Designing a minibinder against a RimI-like acetylase

The target is a RimI-like ribosomal protein S18 acetylase from Georgenia. Its sequence is: MVVAATEADWQEYRDVRLRALAESPAAFGSTLQRERAFDDAVWRERAGSGRTLLARLRGAPVGLVTTIEEEGRPDERQIVSMWVDPAVRRSGVGRALVLAALRAVRAQGVRRATLFVADGNEAAARFYERLGFTSTGERQPLPSDPGRGEERYAIDV

The site spans helices, strands and loops, and we approach it with this 70-residue minibinder: QTKEEIIEKAVKKVIEHFKKLGNEFIENKYVGQIKALKSVKNKEFKKRIKIIILQLDYQGVSIEIEFSDD

Structure prediction before any mutation:
Amino acid sequence: MVVAATEADWQEYRDVRLRALAESPAAFGSTLQRERAFDDAVWRERAGSGRTLLARLRGAPVGLVTTIEEEGRPDERQIVSMWVDPAVRRSGVGRALVLAALRAVRAQGVRRATLFVADGNEAAARFYERLGFTSTGERQPLPSDPGRGEERYAIDV
Amino acid sequence: QTKEEIIEKAVKKVIEHFKKLGNEFIENKYVGQIKALKSVKNKEFKKRIKIIILQLDYQGVSIEIEFSDD
């Protein structure tokens, strides 16, 4: 079940976010060390912001996805922080999270979503391509490892 | 010069400033320098700066800025 996080969910959101950073450090621009130091107020604000969806399976949190606005791109939203617990990656949770994020983007009156895929992450690239994303050719340094690159993928919604 | 031109110029300066500090943010101890623009009352400028700060947050960079309410 995919639901929008609320401020009341802040501890669940924090725990899933920290789990994601610990499990897949290369997939994120931020780090476990940085975010484990955040005050409760930061977690409450993030959870209550309306930008994050949580996936639950049998009542347990197993994934998340966040959409943010990007400066200079008011007609797009960027999907960030997409993560699914390895134990349930073949169960359709990732697809459910992305489709819910795309519905949320469309509900905001926005007709395009983008995300970045790190170089060499062919599994992620194929996953998003099956959902209808296509490479734009736009590249930037990977925030967590600037010696590597990442490429923007996009979809019209 | 128009209001929109002033806002675009200010946003460009902020972006350039944050890019310049990008290599220094590894330690995450810098407080943003927009405080010196203490009478920043333009709603659109504040919105665009908040968007930039949030993008940087997800990239692992913390910026703290104090906006004037007046």
């Amino acid at each position: 079940m995919v639901v929008a996080a609320t401020e009341a969910d802040w501890q669940e959101y924090r725990d899933v976010r920290l789990r994601a950073l610990a499990e897949s450090p290369a997939a994120f621009g931020s780090t476990l060390q940085r975010e484990r130091a955040f005050d409760d107020a930061v977690w409450r604000e993030r959870a209550g912001s309306g930008r994050t969806l949580l996936a639950r399976l049998r009542g347990a949190p197993v994934g998340l996805v966040t959409t943010i606005e990007e400066e200079g791109r008011p007609d797009e939203r960027q999907i960030v922080s997409m993560w699914v617990d390895p134990a349930v990656r073949r169960s359709g949770v990732g697809r459910a999270l992305v489709l819910a994020a795309l519905r949320a983007v469309r509900a905001q009156g926005v007709r395009r979503a983008t995300l970045f895929v790190a170089d060499g992450n062919e599994a992620a690239a194929r996953f998003y391509e099956r959902l209808g994303f296509t490479s734009t050719g736009e590249r930037q340094p990977l925030p967590s490892d600037p010696g590597r690159g990442e490429e923007r993928y996009a979809i019209d919604v | 010069q128009t209001k929109e031109e002033i806002i675009e110029k200010a946003v460009k300066k902020v972006i350039e400033h944050f890019k310049k500090l990008g290599n220094e943010f590894i330690e995450n101890k810098y407080v943003g320098q927009i405080k010196a623009l203490k009478s920043v009352k333009n709603k659109e400028f504040k919105k665009r700066i908040k968007i930039i700060i949030l993008q940087l947050d997800y990239q692992g960079v913390s910026i703290e800025i104090e906006f004037s309410d007046d």

On the target, the site includes a basic group (Arg17, Arg34, Arg46, Arg51), a largely nonpolar strand surface (Thr66, Ile68, Val80), an acidic loop (Glu69 to Glu71) and a proline-rich stretch (Gln140 to Pro146). All structures and binding effects here are computed estimates that only experiments could confirm. Each round edits the parent, meaning the best binder so far.

We begin with F18Y+I26M. Neither binder residue, Phe18 in helix 1 or Ile26 in helix 2, touches the target consistently. Is this a predicted upgrade over the parent? No, it's a large downgrade. The variant has no reliable placement on the target, and the parent's contacts don't explain why.

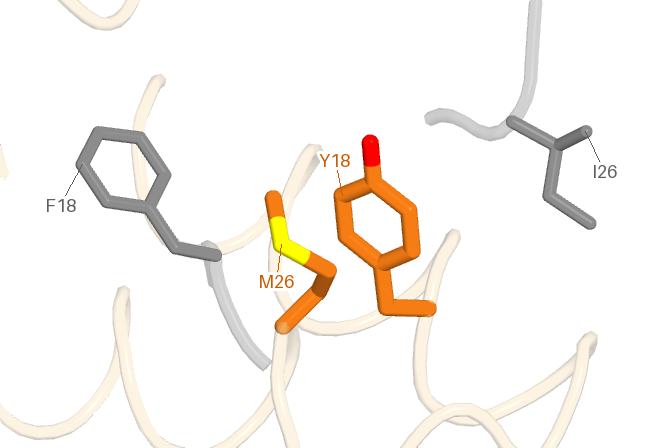
F18Y+I26M overlaid on the parent's pose, with old side chains gray and new ones orange; target residues, blue elsewhere, are too distant to appear. These views use one predicted model apiece and draw its polar contacts as dashes; the discussion ignores those that don't recur across predictions.

K47R+L54T changes binder helix 3, where Lys47 grazes target Glu69 and Leu54 rests against target Arg51 and Ile68. Is predicted binding preserved? No, it's greatly reduced. No convincing complex emerges, and either edit, or their combination, could be responsible.

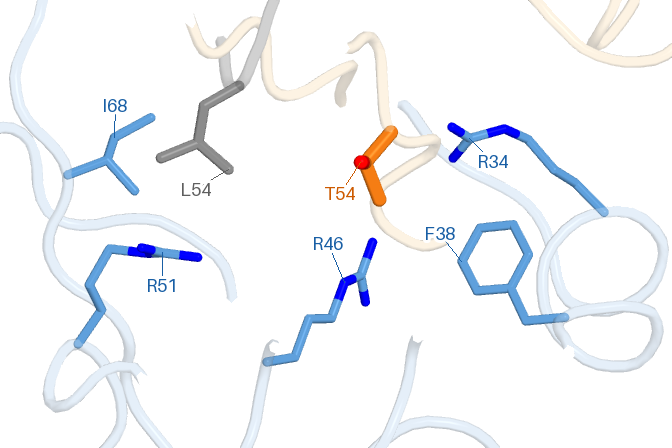
L54T overlaid on the parent's pose, near target Arg51 and Ile68.

L54I+D57S changes the same leucine along with binder Asp57, which forms salt bridges with target Arg34 and Arg46. How is this variant predicted to fare against the parent? It fares far better and becomes the new parent. Ile54 keeps the leucine's partners, while Ser57 only brushes the target and binder Ser62 loses its hydrogen bond to target Arg34. Elsewhere, binder Phe18 meets target Pro143, and binder Asn23 hydrogen-bonds to the backbone of target Leu142 and Pro143. Together, the edits may let the binder settle against the proline-rich stretch.

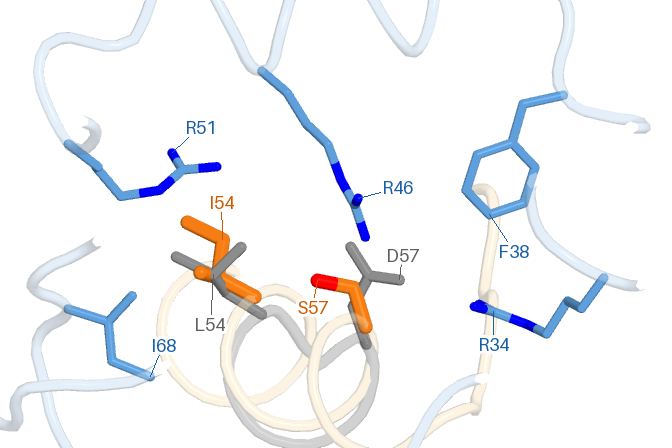
L54I+D57S among target Arg34, Arg46, Arg51 and Ile68.

Y58R+V61D replaces binder Tyr58, which lies against target Arg46, Thr66, Ile68, Val80 and Ser81, and binder Val61, a loop residue skimming target Arg34. Is it predicted to strengthen or weaken binding? To weaken it sharply. No dependable pose remains, plausibly because arginine brings positive charge to a nonpolar surface bordered by arginines, though Asp61 may contribute.

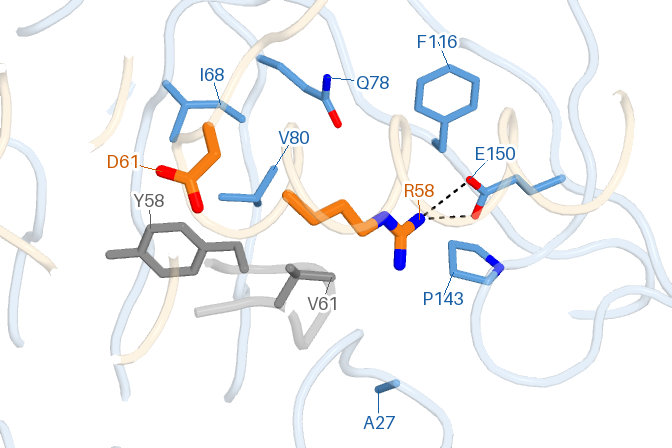
Y58R+V61D with target residues including Ile68, Val80 and Pro143.

In L21R+R48K, binder Leu21 starts out touching target Ser144, and binder Arg48 has a salt bridge to target Glu71. Should we expect an upgrade? No, the prediction is a steep downgrade, with no clear bound arrangement. Lysine keeps the charge, so the cause may be its shorter reach, the new charge at position 21, or both.

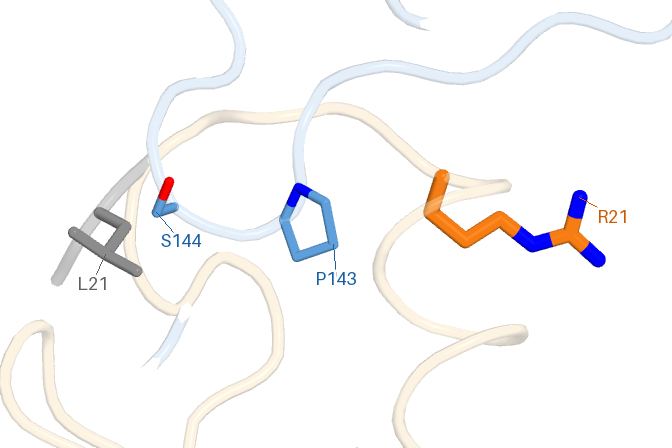
L21R overlaid on the parent's pose, beside target Pro143 and Ser144.

Now take I26M+I54T. In this parent, Ile26 touches target Gln140, and Ile54 touches target Arg51 and Ile68. Is predicted binding preserved? Preserved and improved, so both edits pass into the new parent. Met26 also reaches target Pro143, perhaps because its longer, flexible chain fits against the proline ring. Thr54 keeps the same partners, while binder Ser57 gains hydrogen bonds to target Arg34 and Arg46, and binder Ser62 regains its bond to Arg34. Met26 and Thr54 each appeared in a losing pair earlier, which suggests that their value depends on the surrounding sequence.

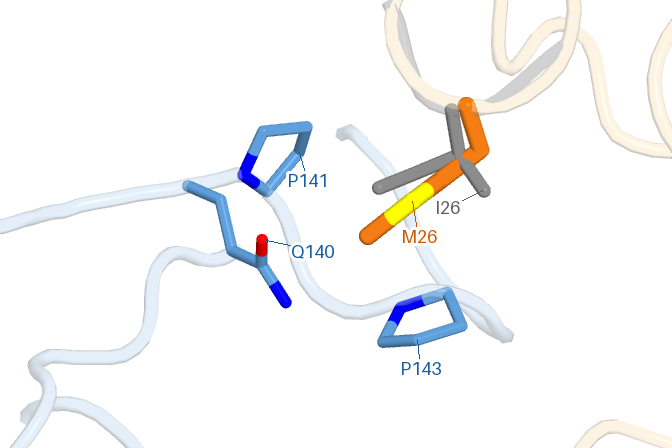
I26M beside target Gln140, Pro141 and Pro143.

Q33H+I52H alters binder Gln33 in helix 2 and Ile52 in helix 3, both pressed against target Glu71. How does its computed binding compare with the parent's? It fares far worse. The binder cannot be placed with confidence; rigid histidine rings may fit poorly around that glutamate.

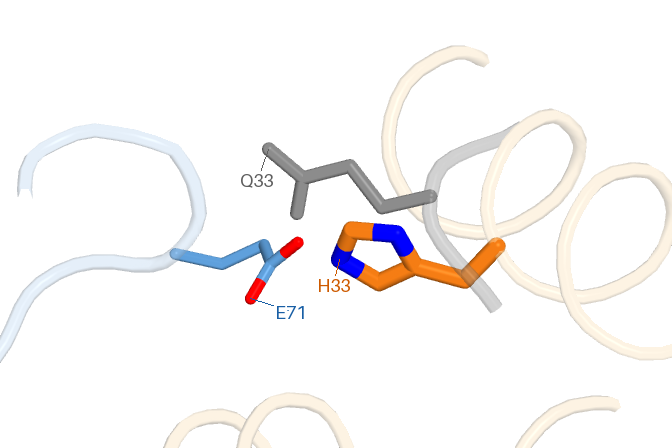
Q33H overlaid on the parent's pose, next to target Glu71.

T54E+S57D puts acids at binder Thr54, beside target Arg51 and Ile68, and binder Ser57, hydrogen-bonded to target Arg34 and Arg46. Does it strengthen or weaken binding? Neither; predicted binding stays about the same, and the parent stays. Glu54 forms a salt bridge with target Arg51, and Asp57 with target Arg34 and Arg46, while binder Leu21 leaves target Ser144. The cost of pulling water away from these charges may cancel their attraction.

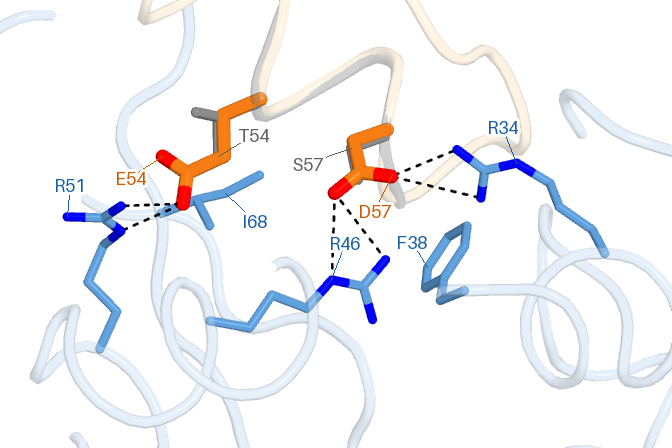
T54E+S57D among target Arg34, Arg46, Arg51 and Ile68.

E24S+T54E repeats the edit beside target Arg51 and Ile68 and changes binder Glu24, which has no lasting target contact. Is this a predicted upgrade? No, it's a sideways move and is not kept. Ser24 stays unengaged, and Glu54 again pairs with target Arg51. Binder Lys29 gains a salt bridge to target Glu70, while binder Tyr58 loses target Thr66. Added charge pairs again seem to buy little.

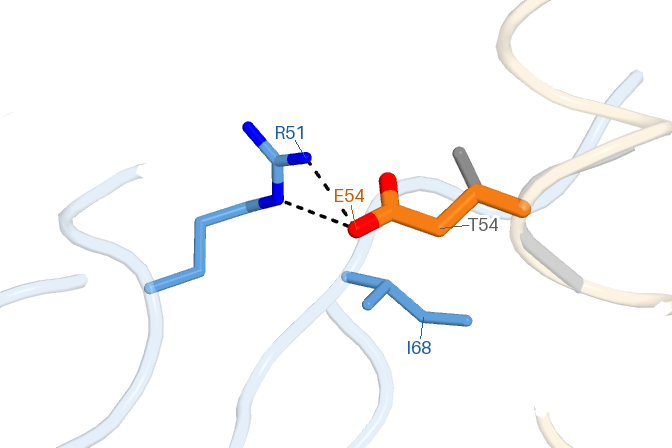
T54E beside target Arg51 and Ile68.

Q33I+Y58T changes binder Gln33, against target Glu71, and binder Tyr58, on the target's strand surface. Is modelled binding preserved? No, it's severely reduced, and no trustworthy pose appears. Threonine is probably too small to cover what the ring covered, although Ile33 may share the blame.

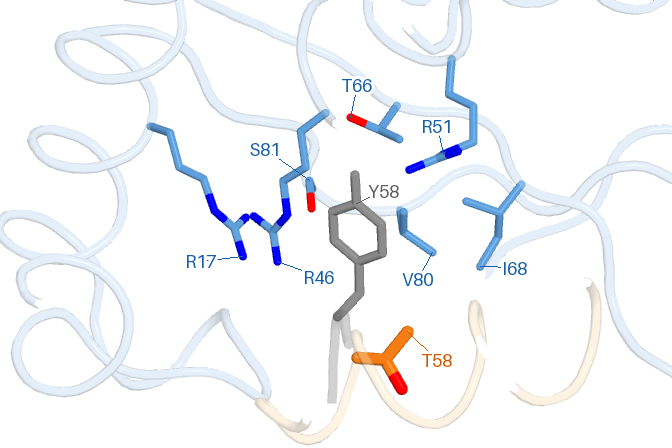
Y58T overlaid on the parent's pose, near target Arg46, Thr66, Ile68 and Val80.

M26F+S57D replaces binder Met26, on target Gln140 and Pro143, and binder Ser57, bonded to target Arg34 and Arg46. How is it expected to fare? About equally, so the parent stands. Phe26 adds contact with target Pro141, and Asp57 forms salt bridges with those arginines. Binder Phe18, Leu21 and Gln55 lose packing, however, which may offset the gains.

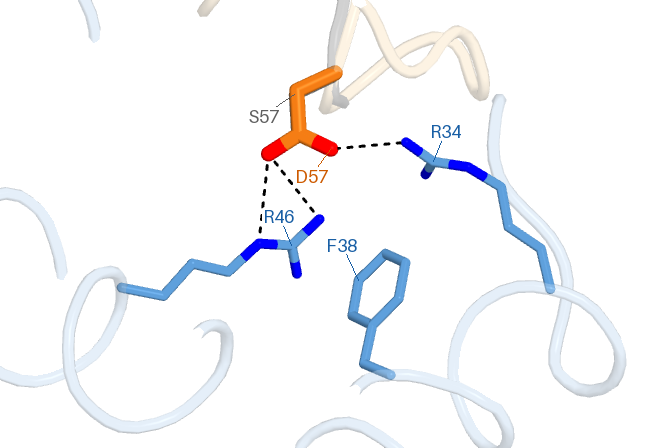
S57D with target Arg34, Phe38 and Arg46.

F18A+L21P edits binder helix 1, where Phe18 touches target Pro143 and Leu21 touches target Ser144. Is it predicted to strengthen or weaken binding? To weaken it. Neither new residue holds a contact, and binder Asn23 loses its bonds to the target backbone, though binder Phe25 and Lys29 gain contacts nearby. Alanine lacks the ring's reach and proline tends to disrupt helices, so either could loosen this edge.

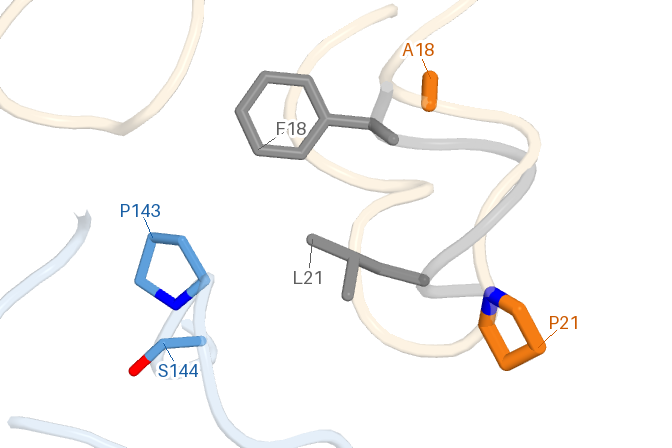
F18A+L21P beside target Pro143 and Ser144.

L21Y+M26Y places tyrosines where binder Leu21 meets target Ser144 and binder Met26 meets target Gln140 and Pro143. Is it a computed upgrade? No, it's a major downgrade. The binder shifts, neither tyrosine keeps a contact, and binder Asn23 lets go, despite new hydrogen bonds from binder Ser57 and Tyr58. Phenylalanine was tolerated at 26, so a ring there seems insufficient to explain this; the hydroxyl or the bulk at 21 may matter.

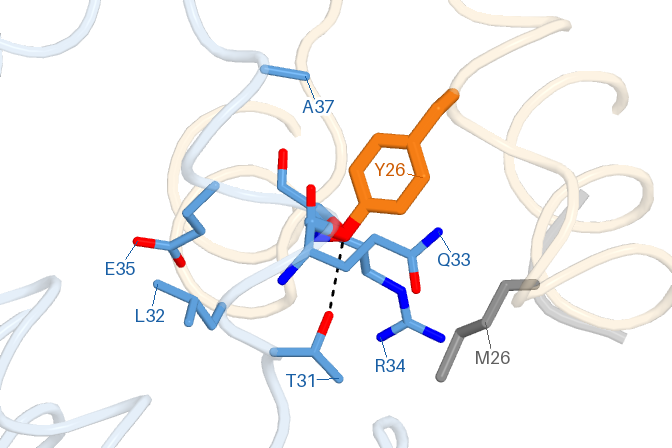
M26Y with the parent overlaid on the variant's pose, near target Leu32, Gln33 and Arg34.

Y58F+G60V removes the hydroxyl from binder Tyr58, on the strand surface, and enlarges binder Gly60, whose backbone hydrogen-bonds to target Arg34. Does predicted binding hold up? No, it's greatly reduced, with no credible complex. The loop may need a backbone shape that glycine adopts easily and valine resists, but the missing hydroxyl cannot be ruled out.

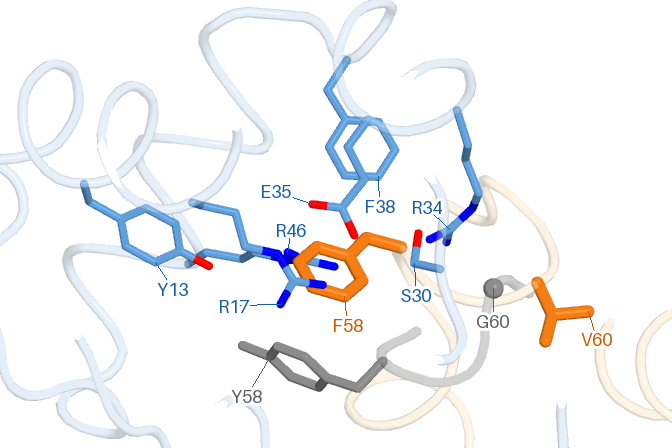
Y58F+G60V overlaid on the parent's pose, near target Arg17, Arg34 and Arg46.

F25L+R48N shortens binder Phe25, lying on target Gln140 and Pro141, and binder Arg48, paired with target Glu71. How does it fare in the prediction? Far worse, leaving its placement uncertain. Asparagine cannot form the salt bridge and leucine offers the proline no aromatic face, so both losses are plausible causes.

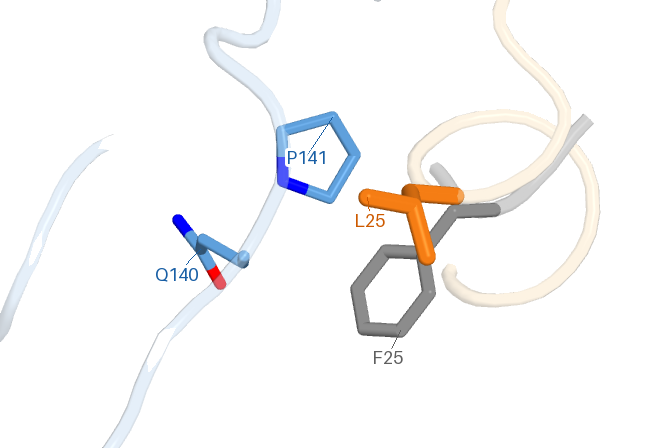
F25L overlaid on the parent's pose, beside target Gln140 and Pro141.

S57D+Y58T changes the binder serine that bonds to target Arg34 and Arg46 and the tyrosine that covers the strand surface. Is binding expected to strengthen or weaken? To weaken drastically, and no reliable pose is found. Asp57 was tolerated in other variants, so suspicion falls mainly on losing the ring.

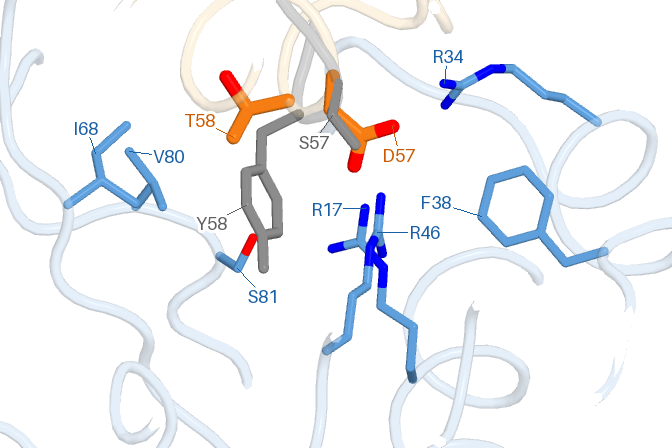
S57D+Y58T overlaid on the parent's pose, near target Arg34, Arg46, Ile68 and Val80.

M26K+S57Q puts a charge at binder Met26, against target Gln140 and Pro143, and lengthens binder Ser57, bonded to target Arg34 and Arg46. Is this a predicted upgrade? No, it's a large downgrade. The pose moves: Gln57 lies against target Phe38, Val42 and Arg46 and hydrogen-bonds to the last, but Lys26 holds no contact. Binder Phe18, Leu21 and Asn23 lose contacts with the proline-rich stretch, which probably outweighs the new bonds.

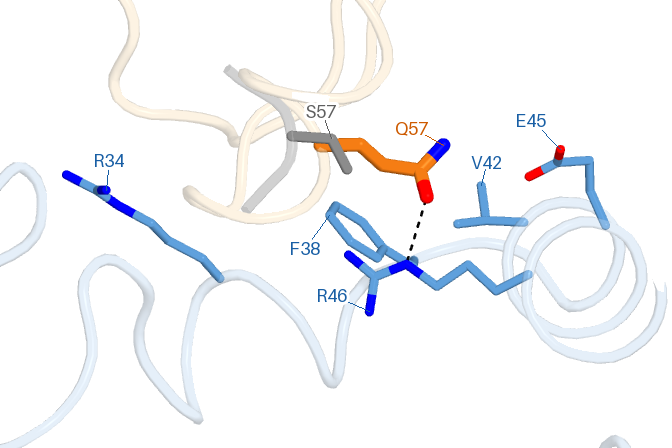
S57Q among target Arg34, Phe38, Val42 and Arg46.

F18E+Y58W replaces binder Phe18, on target Pro143, and binder Tyr58, on the strand surface. Is computed binding preserved? No, it's reduced. Trp58 keeps the tyrosine's partners and adds target Arg17 and Ser81, but Glu18 is unengaged and binder Asn23 loses its bonds to the target backbone. The larger ring seems to fit, so the damage more likely comes from position 18, though the pair doesn't isolate it.

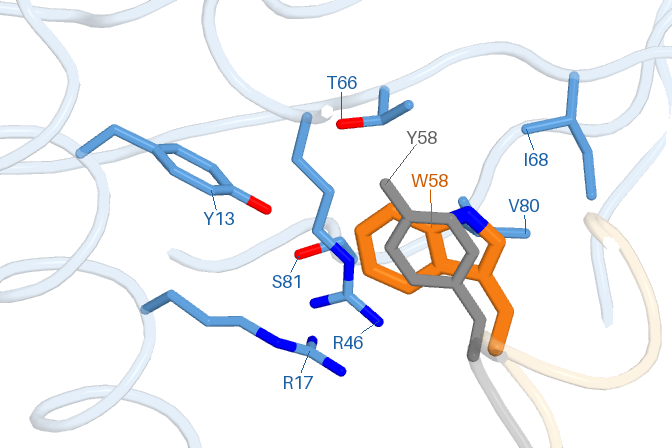
Y58W among target Arg17, Arg46, Thr66, Ile68, Val80 and Ser81.

F25Y+T54W enlarges binder Phe25, on target Gln140 and Pro141, and binder Thr54, on target Arg51 and Ile68. How is it predicted to fare? About equally, leaving the parent in place. Tyr25 keeps the same partners, while Trp54 trades target Ile68 for Glu45, Arg46 and Ser49 and still touches Arg51. There appears to be room for bulk here, but little reward.

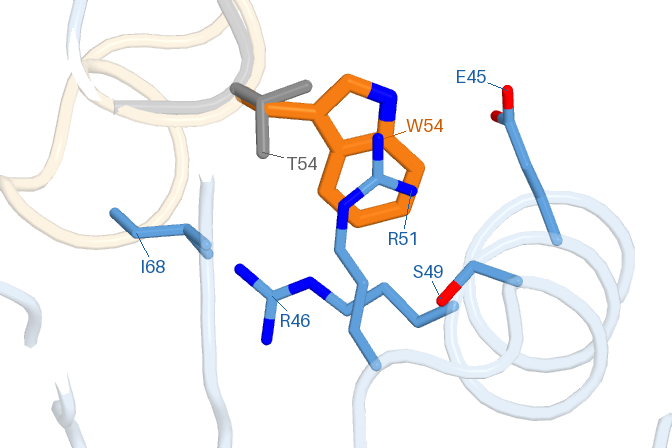
T54W with target Glu45, Arg46, Ser49, Arg51 and Ile68.

The best design overall comes from the sixth round and differs from the start by I26M+L54T+D57S. It has a confidently modelled interface and is predicted to bind far better than the starting design. Its sequence is: QTKEEIIEKAVKKVIEHFKKLGNEFMENKYVGQIKALKSVKNKEFKKRIKIIITQLSYQGVSIEIEFSDD

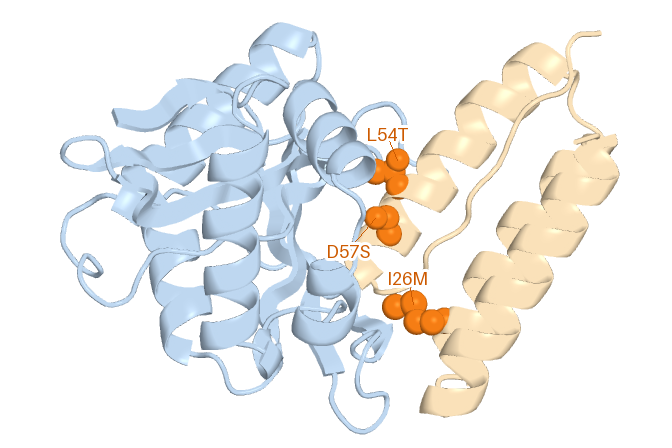
The final complex, with the target pale blue, the binder pale orange and the side chains of I26M+L54T+D57S as orange spheres.

What does this target want from a binder? The predictions favor an aromatic ring at binder position 58, covering target Thr66, Ile68 and Val80. They favor keeping binder Gln33, Arg48, Ile51, Ile52 and Gln55 against the target's acidic loop, and binder Gly60 in the loop that hydrogen-bonds to target Arg34. Binder position 57 suits a short polar side chain, serine or aspartate, while position 54 accepts varied sizes and chemistry.

They also favor a hold on the target's proline-rich stretch, through nonpolar or aromatic side chains like binder Phe18, Leu21, Phe25 and Met26, with binder Asn23 bonding to the target backbone. Variants with charge at binder positions 18, 21 or 26, no ring at 58, or a replacement for Gln33, Arg48 or Gly60 are all predicted to bind less well, though paired edits leave individual blame uncertain. Above all, the predictions argue against giving up this packing in exchange for extra bonds to the target's arginines.